The target is an ArnR1-like winged helix-turn-helix domain-containing protein from Nitrososphaerota.

Target sequence: MKPYRSRLKIVLDILTAISEESGKVSKILLYANLSYDRLMKYLNELLEKGLIEEEMGEYRLTEKGYRFLEELRRAEKLAEAFGFKF

Starting nanobody, numbered sequentially along the chain: EVQLQASGGGFVQPGGSLRLSCAASGSITRFAEIGWFRQAPGKEREFVSAISTGSDGDSYYADSVKGRFTISRDNSKNTVYLQMNSLRAEDTATYYCAPLNPRYYKNNKNYWGQGTQVTVSS

Structure prediction before any mutation:
């Protein structure tokens, strides 16, 4: 059983993995520490919302995705500065 | 529509070896990656290994199987293999192969097929 994370923290981890590590699903699955079924649901949601896109079987952040990731990082940092956790 | 069929499971003693096959009904290069997963009774399905079907051929492994399992492919036979060595009781599970692409994951939990049973016991 993996440690509990909020949905936004999970999204943050997935987008971070894609932007900083790899767009390959196998690598995202390993880095984001999720079950396959859960990762597929998140990836489909992120695709539908236009935050990521597929290119030749790999994933990358769209411009909207990068902006969203940046805002999530700022929100997490702000929350942590006041002692709150995502 | 390309289908994947896992086979090659069986009974083996601890320390033994098995080779699983994942045969596709068509070209595997249309799936960026194909992976092996396993599920023991009462547990969640877990990732075992994946291989890129493109020219790089990169492979990835869960920590629990690194050094013992080797994934490979033969694009001309549309088949992915999992060589399992130094098997342990905790490797007992039903093994499945599947494309690692959300496009092949929608509304249908039967996507996995029947899998192939691997049993490691004295």
């Amino acid at each position: 059983m993996k440690p509990y994370r909020s949905r936004l923290k999970i999204v943050l981890d997935i987008l971070t993995a894609i932007s900083e590590e790899s767009g390959k699903v196998s690598k995202i699955l390993l880095y984001a520490n999720l079950s396959y079924d859960r990762l597929m649901k998140y990836l489909n949601e992120l695709l539908e919302k236009g935050l990521i896109e597929e290119e030749m079987g790999e994933y990358r952040l769209t411009e909207k995705g990068y902006r969203f990731l940046e805002e999530l990082r700022r929100a997490e940092k702000l929350a942590e500065a006041f002692g709150f956790k995502f | 529509e390309v289908q994947l069929q896992a086979s090659g499971g069986g009974f083996v003693q601890p320390g033994g070896s098995l080779r699983l096959s994942c045969a596709a009904s068509g070209s595997i290069t249309r799936f960026a990656e194909i992976g092996w997963f396993r599920q023991a009774p009462g547990k969640e399905r877990e990732f075992v290994s994946a291989i890129s079907t493109g020219s790089d051929g990169d492979s990835y492994y869960a920590d629990s199987v690194k050094g013992r399992f080797t994934i490979s492919r033969d694009n001309s036979k549309n088949t992915v293999y999992l060589q399992m060595n130094s098997l342990r009781a905790e490797d007992t599970a039903t093994y499945y192969c599947a494309p690692l692409n959300p496009r092949y994951y929608k509304n249908n939990k039967n996507y996995w097929g029947q899998g192939t049973q691997v049993t490691v016991s004295s």

All structures here, and every gain, loss or lack of change in binding, are computed rather than measured.

With E33W and Y105K, the binder is predicted to hold the target far more loosely than the starting design does. In that design, E33 in CDR1 hydrogen bonds to the target's S26 side chain and to the backbone of V25 and S26, while Y105 in CDR3 rests against target D37 and M40. The mutant has no reliable modelled pose, and the two mutations cannot be judged separately. The starting design remains the incumbent.

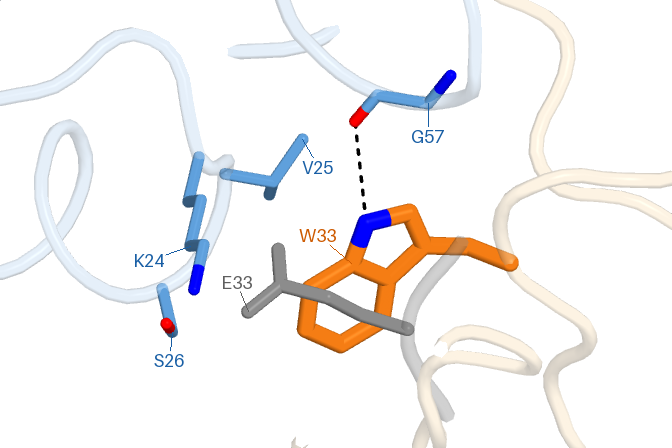
E33W beside target K24, V25, S26 and G57, with the old side chain gray, the new one orange and target residues blue. In every panel, a dashed line is a polar contact in that particular model; the description keeps to bonds found in a majority of the models.

D56S and N101D together are expected to raise affinity for the target. In CDR2, serine gives up the salt bridge from D56 to target K24. In CDR3, N101 hydrogen bonds to target Y59, whereas D101 only grazes target G57. Elsewhere, the binder's E33, F37 and F47 gain packing, and its Y60 and P102 lose some. These contacts do not readily explain the gain, and neither mutation can be credited alone. The double mutant becomes the incumbent.

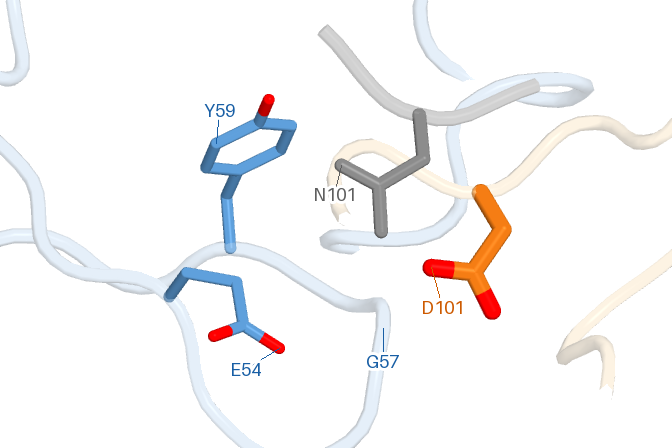
N101D with target E54, G57 and Y59.

When it comes to P102Q, predicted binding gets better. The incumbent's CDR3 proline lies against target E54, G57 and Y59. Glutamine instead reaches M40 and N44 on a target helix and hydrogen bonds to N44. The binder's D101 also gains a backbone hydrogen bond to target Y36, and its R103 a salt bridge to target E54. A longer side chain and a freer backbone may let the loop settle against the helix. P102Q is carried forward.

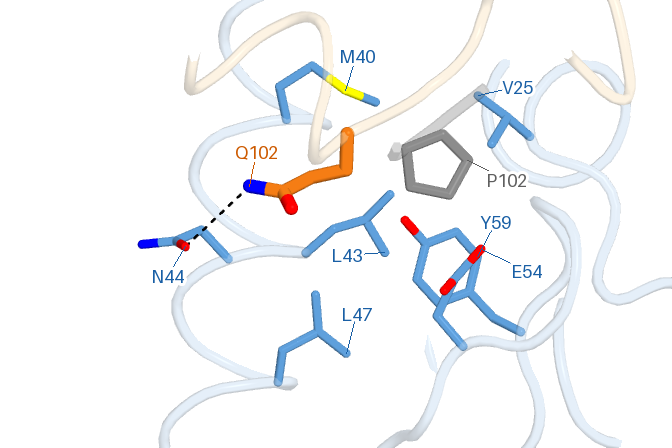
P102Q among target V25, M40, L43, N44, L47, E54 and Y59.

Should the binder carry S52D, its predicted affinity holds about steady. S52 in CDR2 has no lasting target contact. Aspartate forms a salt bridge with target K24, while the binder's D58 loses its own bridge to that lysine. Which acid pairs with this flexible side chain seems to matter little. The incumbent stays.

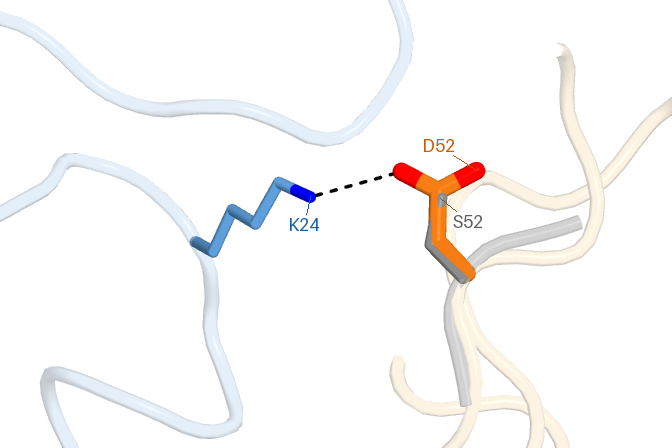
S52D next to target K24.

For S55R, the computed effect on binding is roughly neutral. Neither serine nor arginine at this CDR2 position keeps contact with the target, so the added charge apparently has no partner. The mutation is not kept.

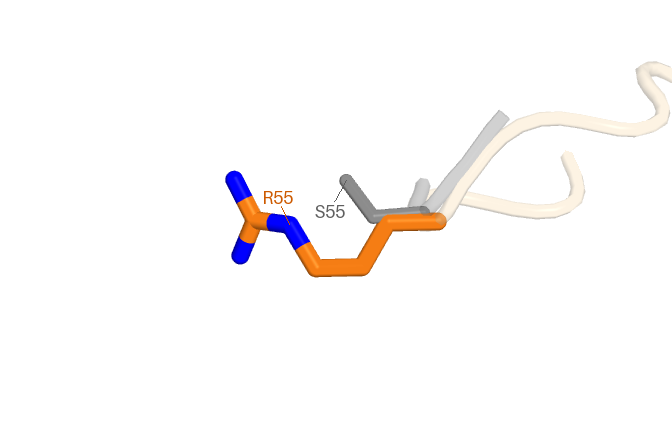
S55R, with no target residue close enough to draw.

With Y105H, the binder is modelled to bind more loosely than the incumbent. Y105 lies across target Y36, D37 and M40 and hydrogen bonds to D37, but histidine retains only the Y36 contact. Other CDR3 contacts rearrange, bringing the binder's D101 near the like-charged target E54. The smaller ring probably cannot span this helical surface as tyrosine does, and the incumbent keeps Y105.

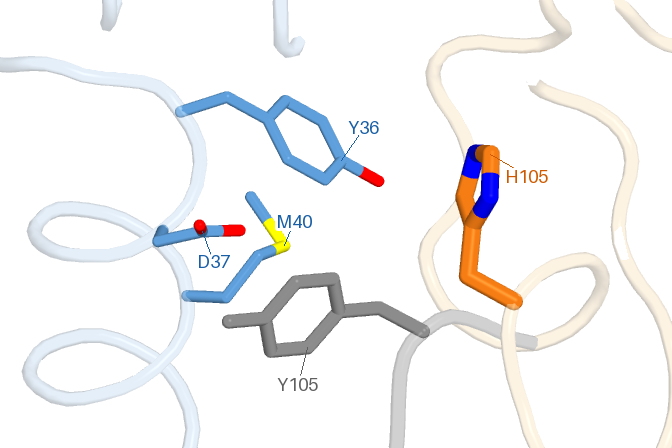
Y105H against target Y36, D37 and M40.

R103T and Y105S together are expected to lower affinity. Threonine loses the salt bridge from R103 to target E54. Serine, like histidine before it, touches target Y36 but loses D37 and M40. This fits a need for a large side chain at 105, although the share due to R103T is unknown. Neither mutation is kept.

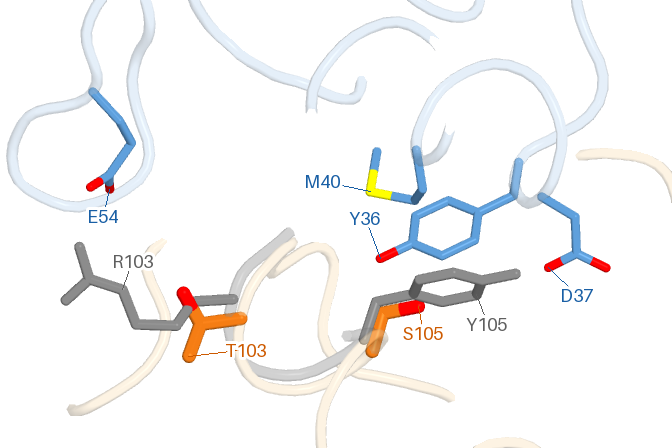
Y105S and R103T with target Y36, D37, M40 and E54.

As for L100V, predicted binding gets much worse. L100 in CDR3 nestles among target V25, S26 and Y36. Valine still touches the first two and makes a backbone hydrogen bond to Y36, but no longer packs against that tyrosine. The binder's D58 and Y60 also lose their polar bonds to target K24, and E33 its packing on target S26. Leucine's extra carbon likely fills a space that helps seat the rest of the interface, and it stays in place.

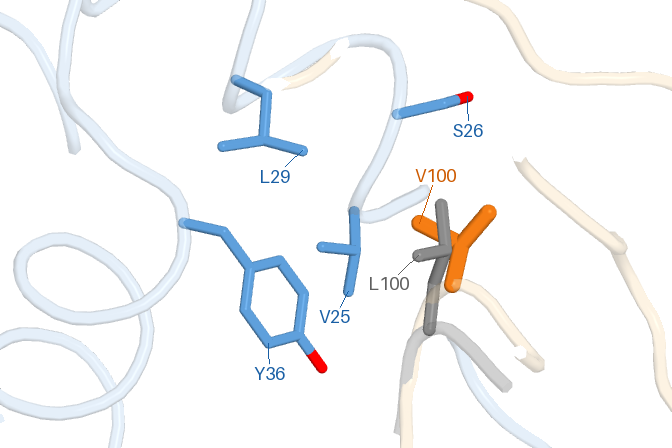
L100V among target V25, S26, L29 and Y36.

If the binder carries E33P, its predicted affinity falls sharply. No dependable pose emerges, so there are no new contacts to read. Proline has no side-chain group to take over glutamate's hydrogen bonds with target V25 and S26, and it constrains the backbone too. With E33 changed alone, the result suggests that it is an anchor. The incumbent is unchanged.

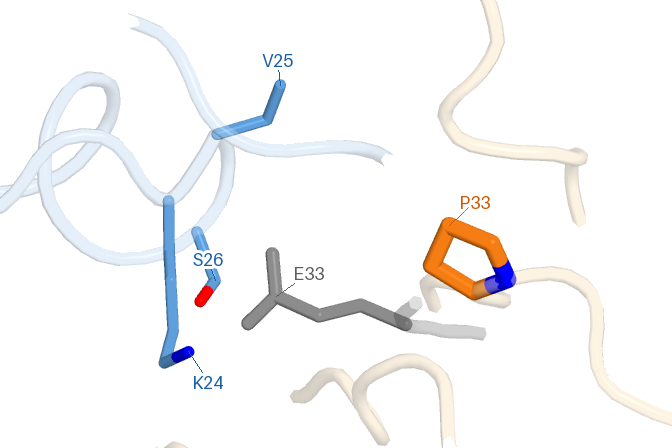
E33P beside target K24, V25 and S26.

For Q102T with K106S, the computed effect is unfavorable for binding. Threonine trades glutamine's hydrogen bond to target N44 for bonds to target Y59, and touches M40, L43 and N44 as well. Serine removes a second hydrogen bond to target N44, made by K106 in CDR3. The binder's D101 loses its backbone bond to target Y36 and nears target E54. Leaving N44 without these partners may outweigh the new contacts, but neither mutation is isolated. Both are dropped.

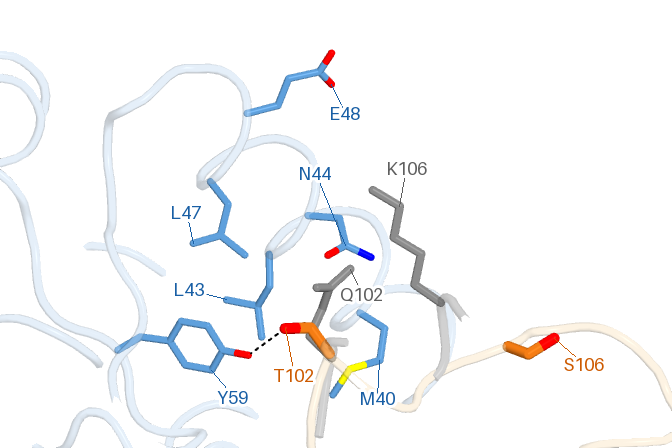
Q102T and K106S with target M40, L43, N44, L47, E48 and Y59.

With Q102L, the binder is predicted to bind more tightly. Leucine gives up the hydrogen bond to target N44 but still packs against M40 and N44, and it adds target L43. The binder's K106 now leans on N44 as well. Methionine and leucine make this part of the target largely nonpolar, so burying a hydrocarbon side chain plausibly pays more than glutamine's hydrogen bond. This mutant becomes the incumbent.

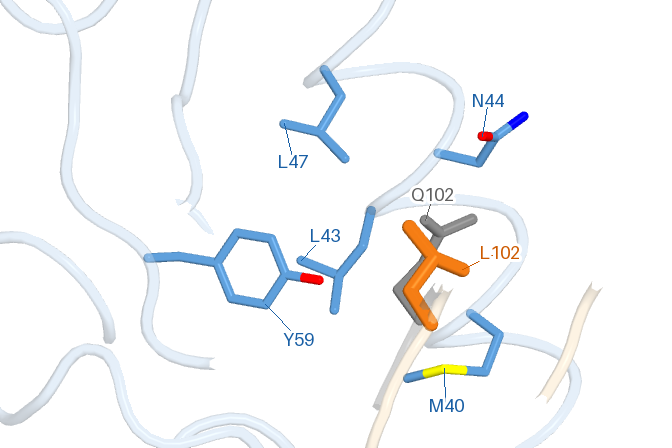
Q102L among target M40, L43, N44, L47 and Y59.

S55R in the new incumbent is expected to leave affinity about intact. Once more, neither side chain has a steady hold on the target, and the serine is retained.

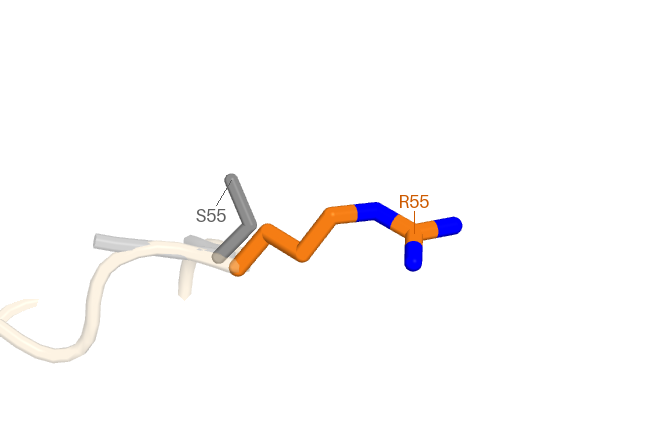
S55R, with no target residue within drawing range.

When it comes to L102H, modelled binding gets far worse. Histidine loses leucine's contacts with target M40 and L43 and sits against N44 and L47 instead, while the binder's K106 stops packing on target N44. A rigid, polar ring seems a poor fit for the nonpolar patch. The incumbent keeps L102.

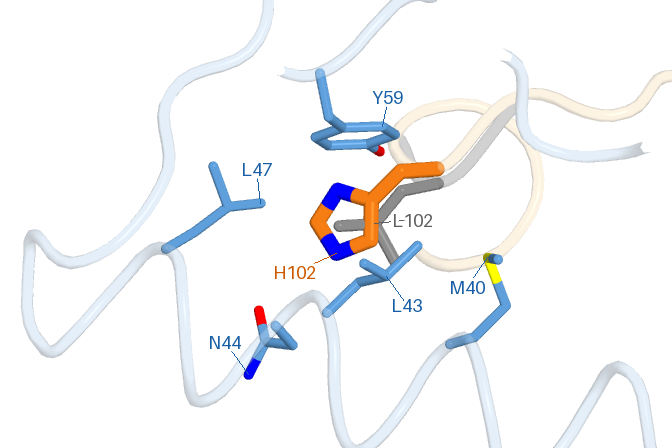
L102H among target M40, L43, N44, L47 and Y59.

Should the binder carry E33S, its predicted affinity drops steeply. Glutamate packs against target K24 and S26 and hydrogen bonds to V25 and S26, whereas serine makes no stable target contact. Being polar is apparently not enough, since the side chain must also reach its partners. The mutation is discarded.

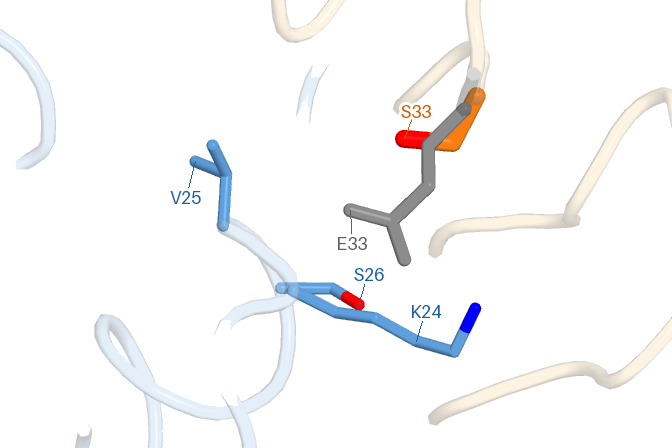
E33S beside target K24, V25 and S26.

For E33Y, the computed effect on binding is strongly unfavorable, and the model finds no trustworthy pose. Tyrosine has length and a hydroxyl, but its bulky ring probably cannot reproduce the compact set of hydrogen bonds that a carboxylate accepts from target V25 and S26. E33 stays.

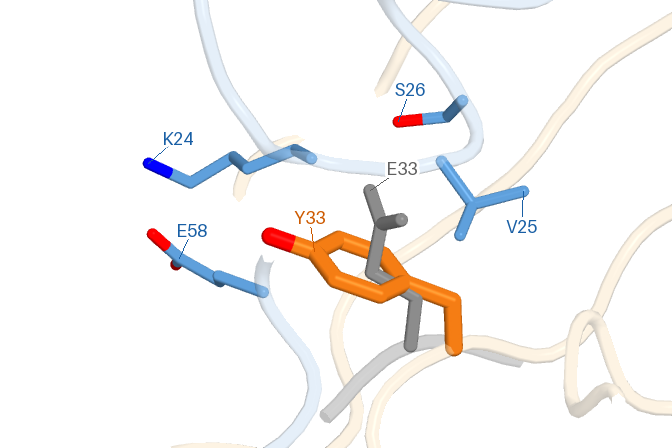
E33Y with target K24, V25, S26 and E58.

With S52D and S55R together, the binder is predicted to bind much like the incumbent. S52 only brushes target K24. Aspartate forms a salt bridge with it but also lies near the like-charged target E58, and R55 again finds no partner. The pair is not carried forward.

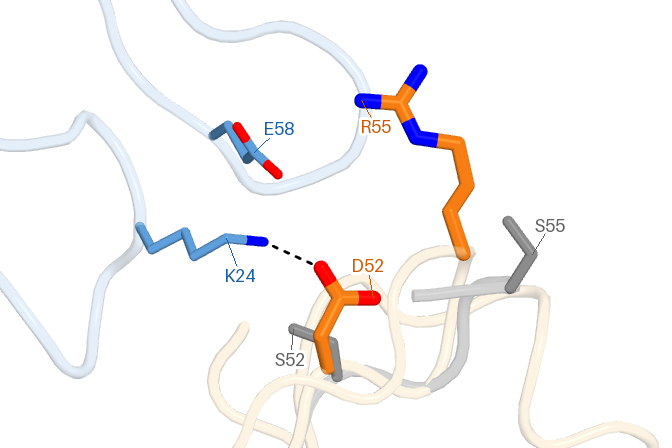
S52D and S55R with target K24 and E58.

S52D alone in this incumbent is expected to leave affinity essentially unchanged. The glancing contact with target K24 again becomes a salt bridge, this time with no loss elsewhere and no nearby repulsion. An extra bridge to this lysine thus seems worth little, perhaps because water competes for both charges. The incumbent stands.

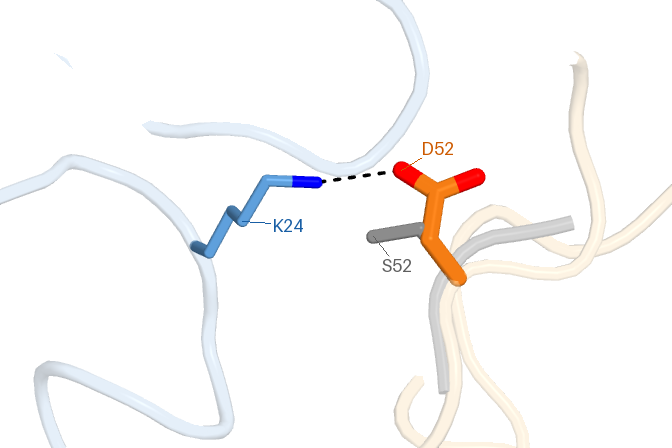
S52D beside target K24.

The best design overall is the Q102L mutant, which differs from the start by D56S, N101D and P102L. It has a confidently modelled interface and is predicted to bind far better than the starting design.

Final sequence: EVQLQASGGGFVQPGGSLRLSCAASGSITRFAEIGWFRQAPGKEREFVSAISTGSSGDSYYADSVKGRFTISRDNSKNTVYLQMNSLRAEDTATYYCAPLDLRYYKNNKNYWGQGTQVTVSS

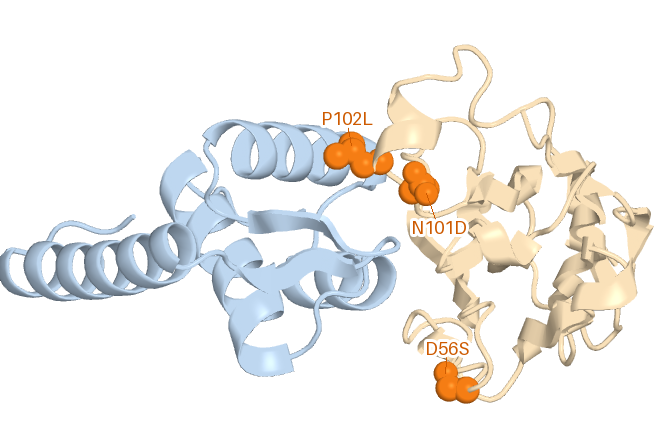
The whole final complex, with the target pale blue, the binder pale orange and side chains that differ from the start as orange spheres.

Against this target, the predictions favor a polar anchor combined with well-fitted packing from CDR3. They favor glutamate at binder position 33, hydrogen bonded to target V25 and S26, and leucine at 100, filling the space between those residues and target Y36. At 102 they prefer leucine against target M40, L43 and N44, ahead of glutamine, proline or histidine. At 105 they prefer tyrosine, which spans target Y36, D37 and M40.

The binder's S56 and D101 are favored only as a pair. R103 and K106 are reasonable to keep, though each is replaced only alongside another mutation. The framework's F37, F47 and W112 cover target L29, L30 and Y36 between them, but are untested.

The predictions weigh against short, cyclic or aromatic replacements at 33, a shorter side chain at 100 or 105, and a polar ring at 102. Adding aspartate at 52 or arginine at 55 brings no computed benefit.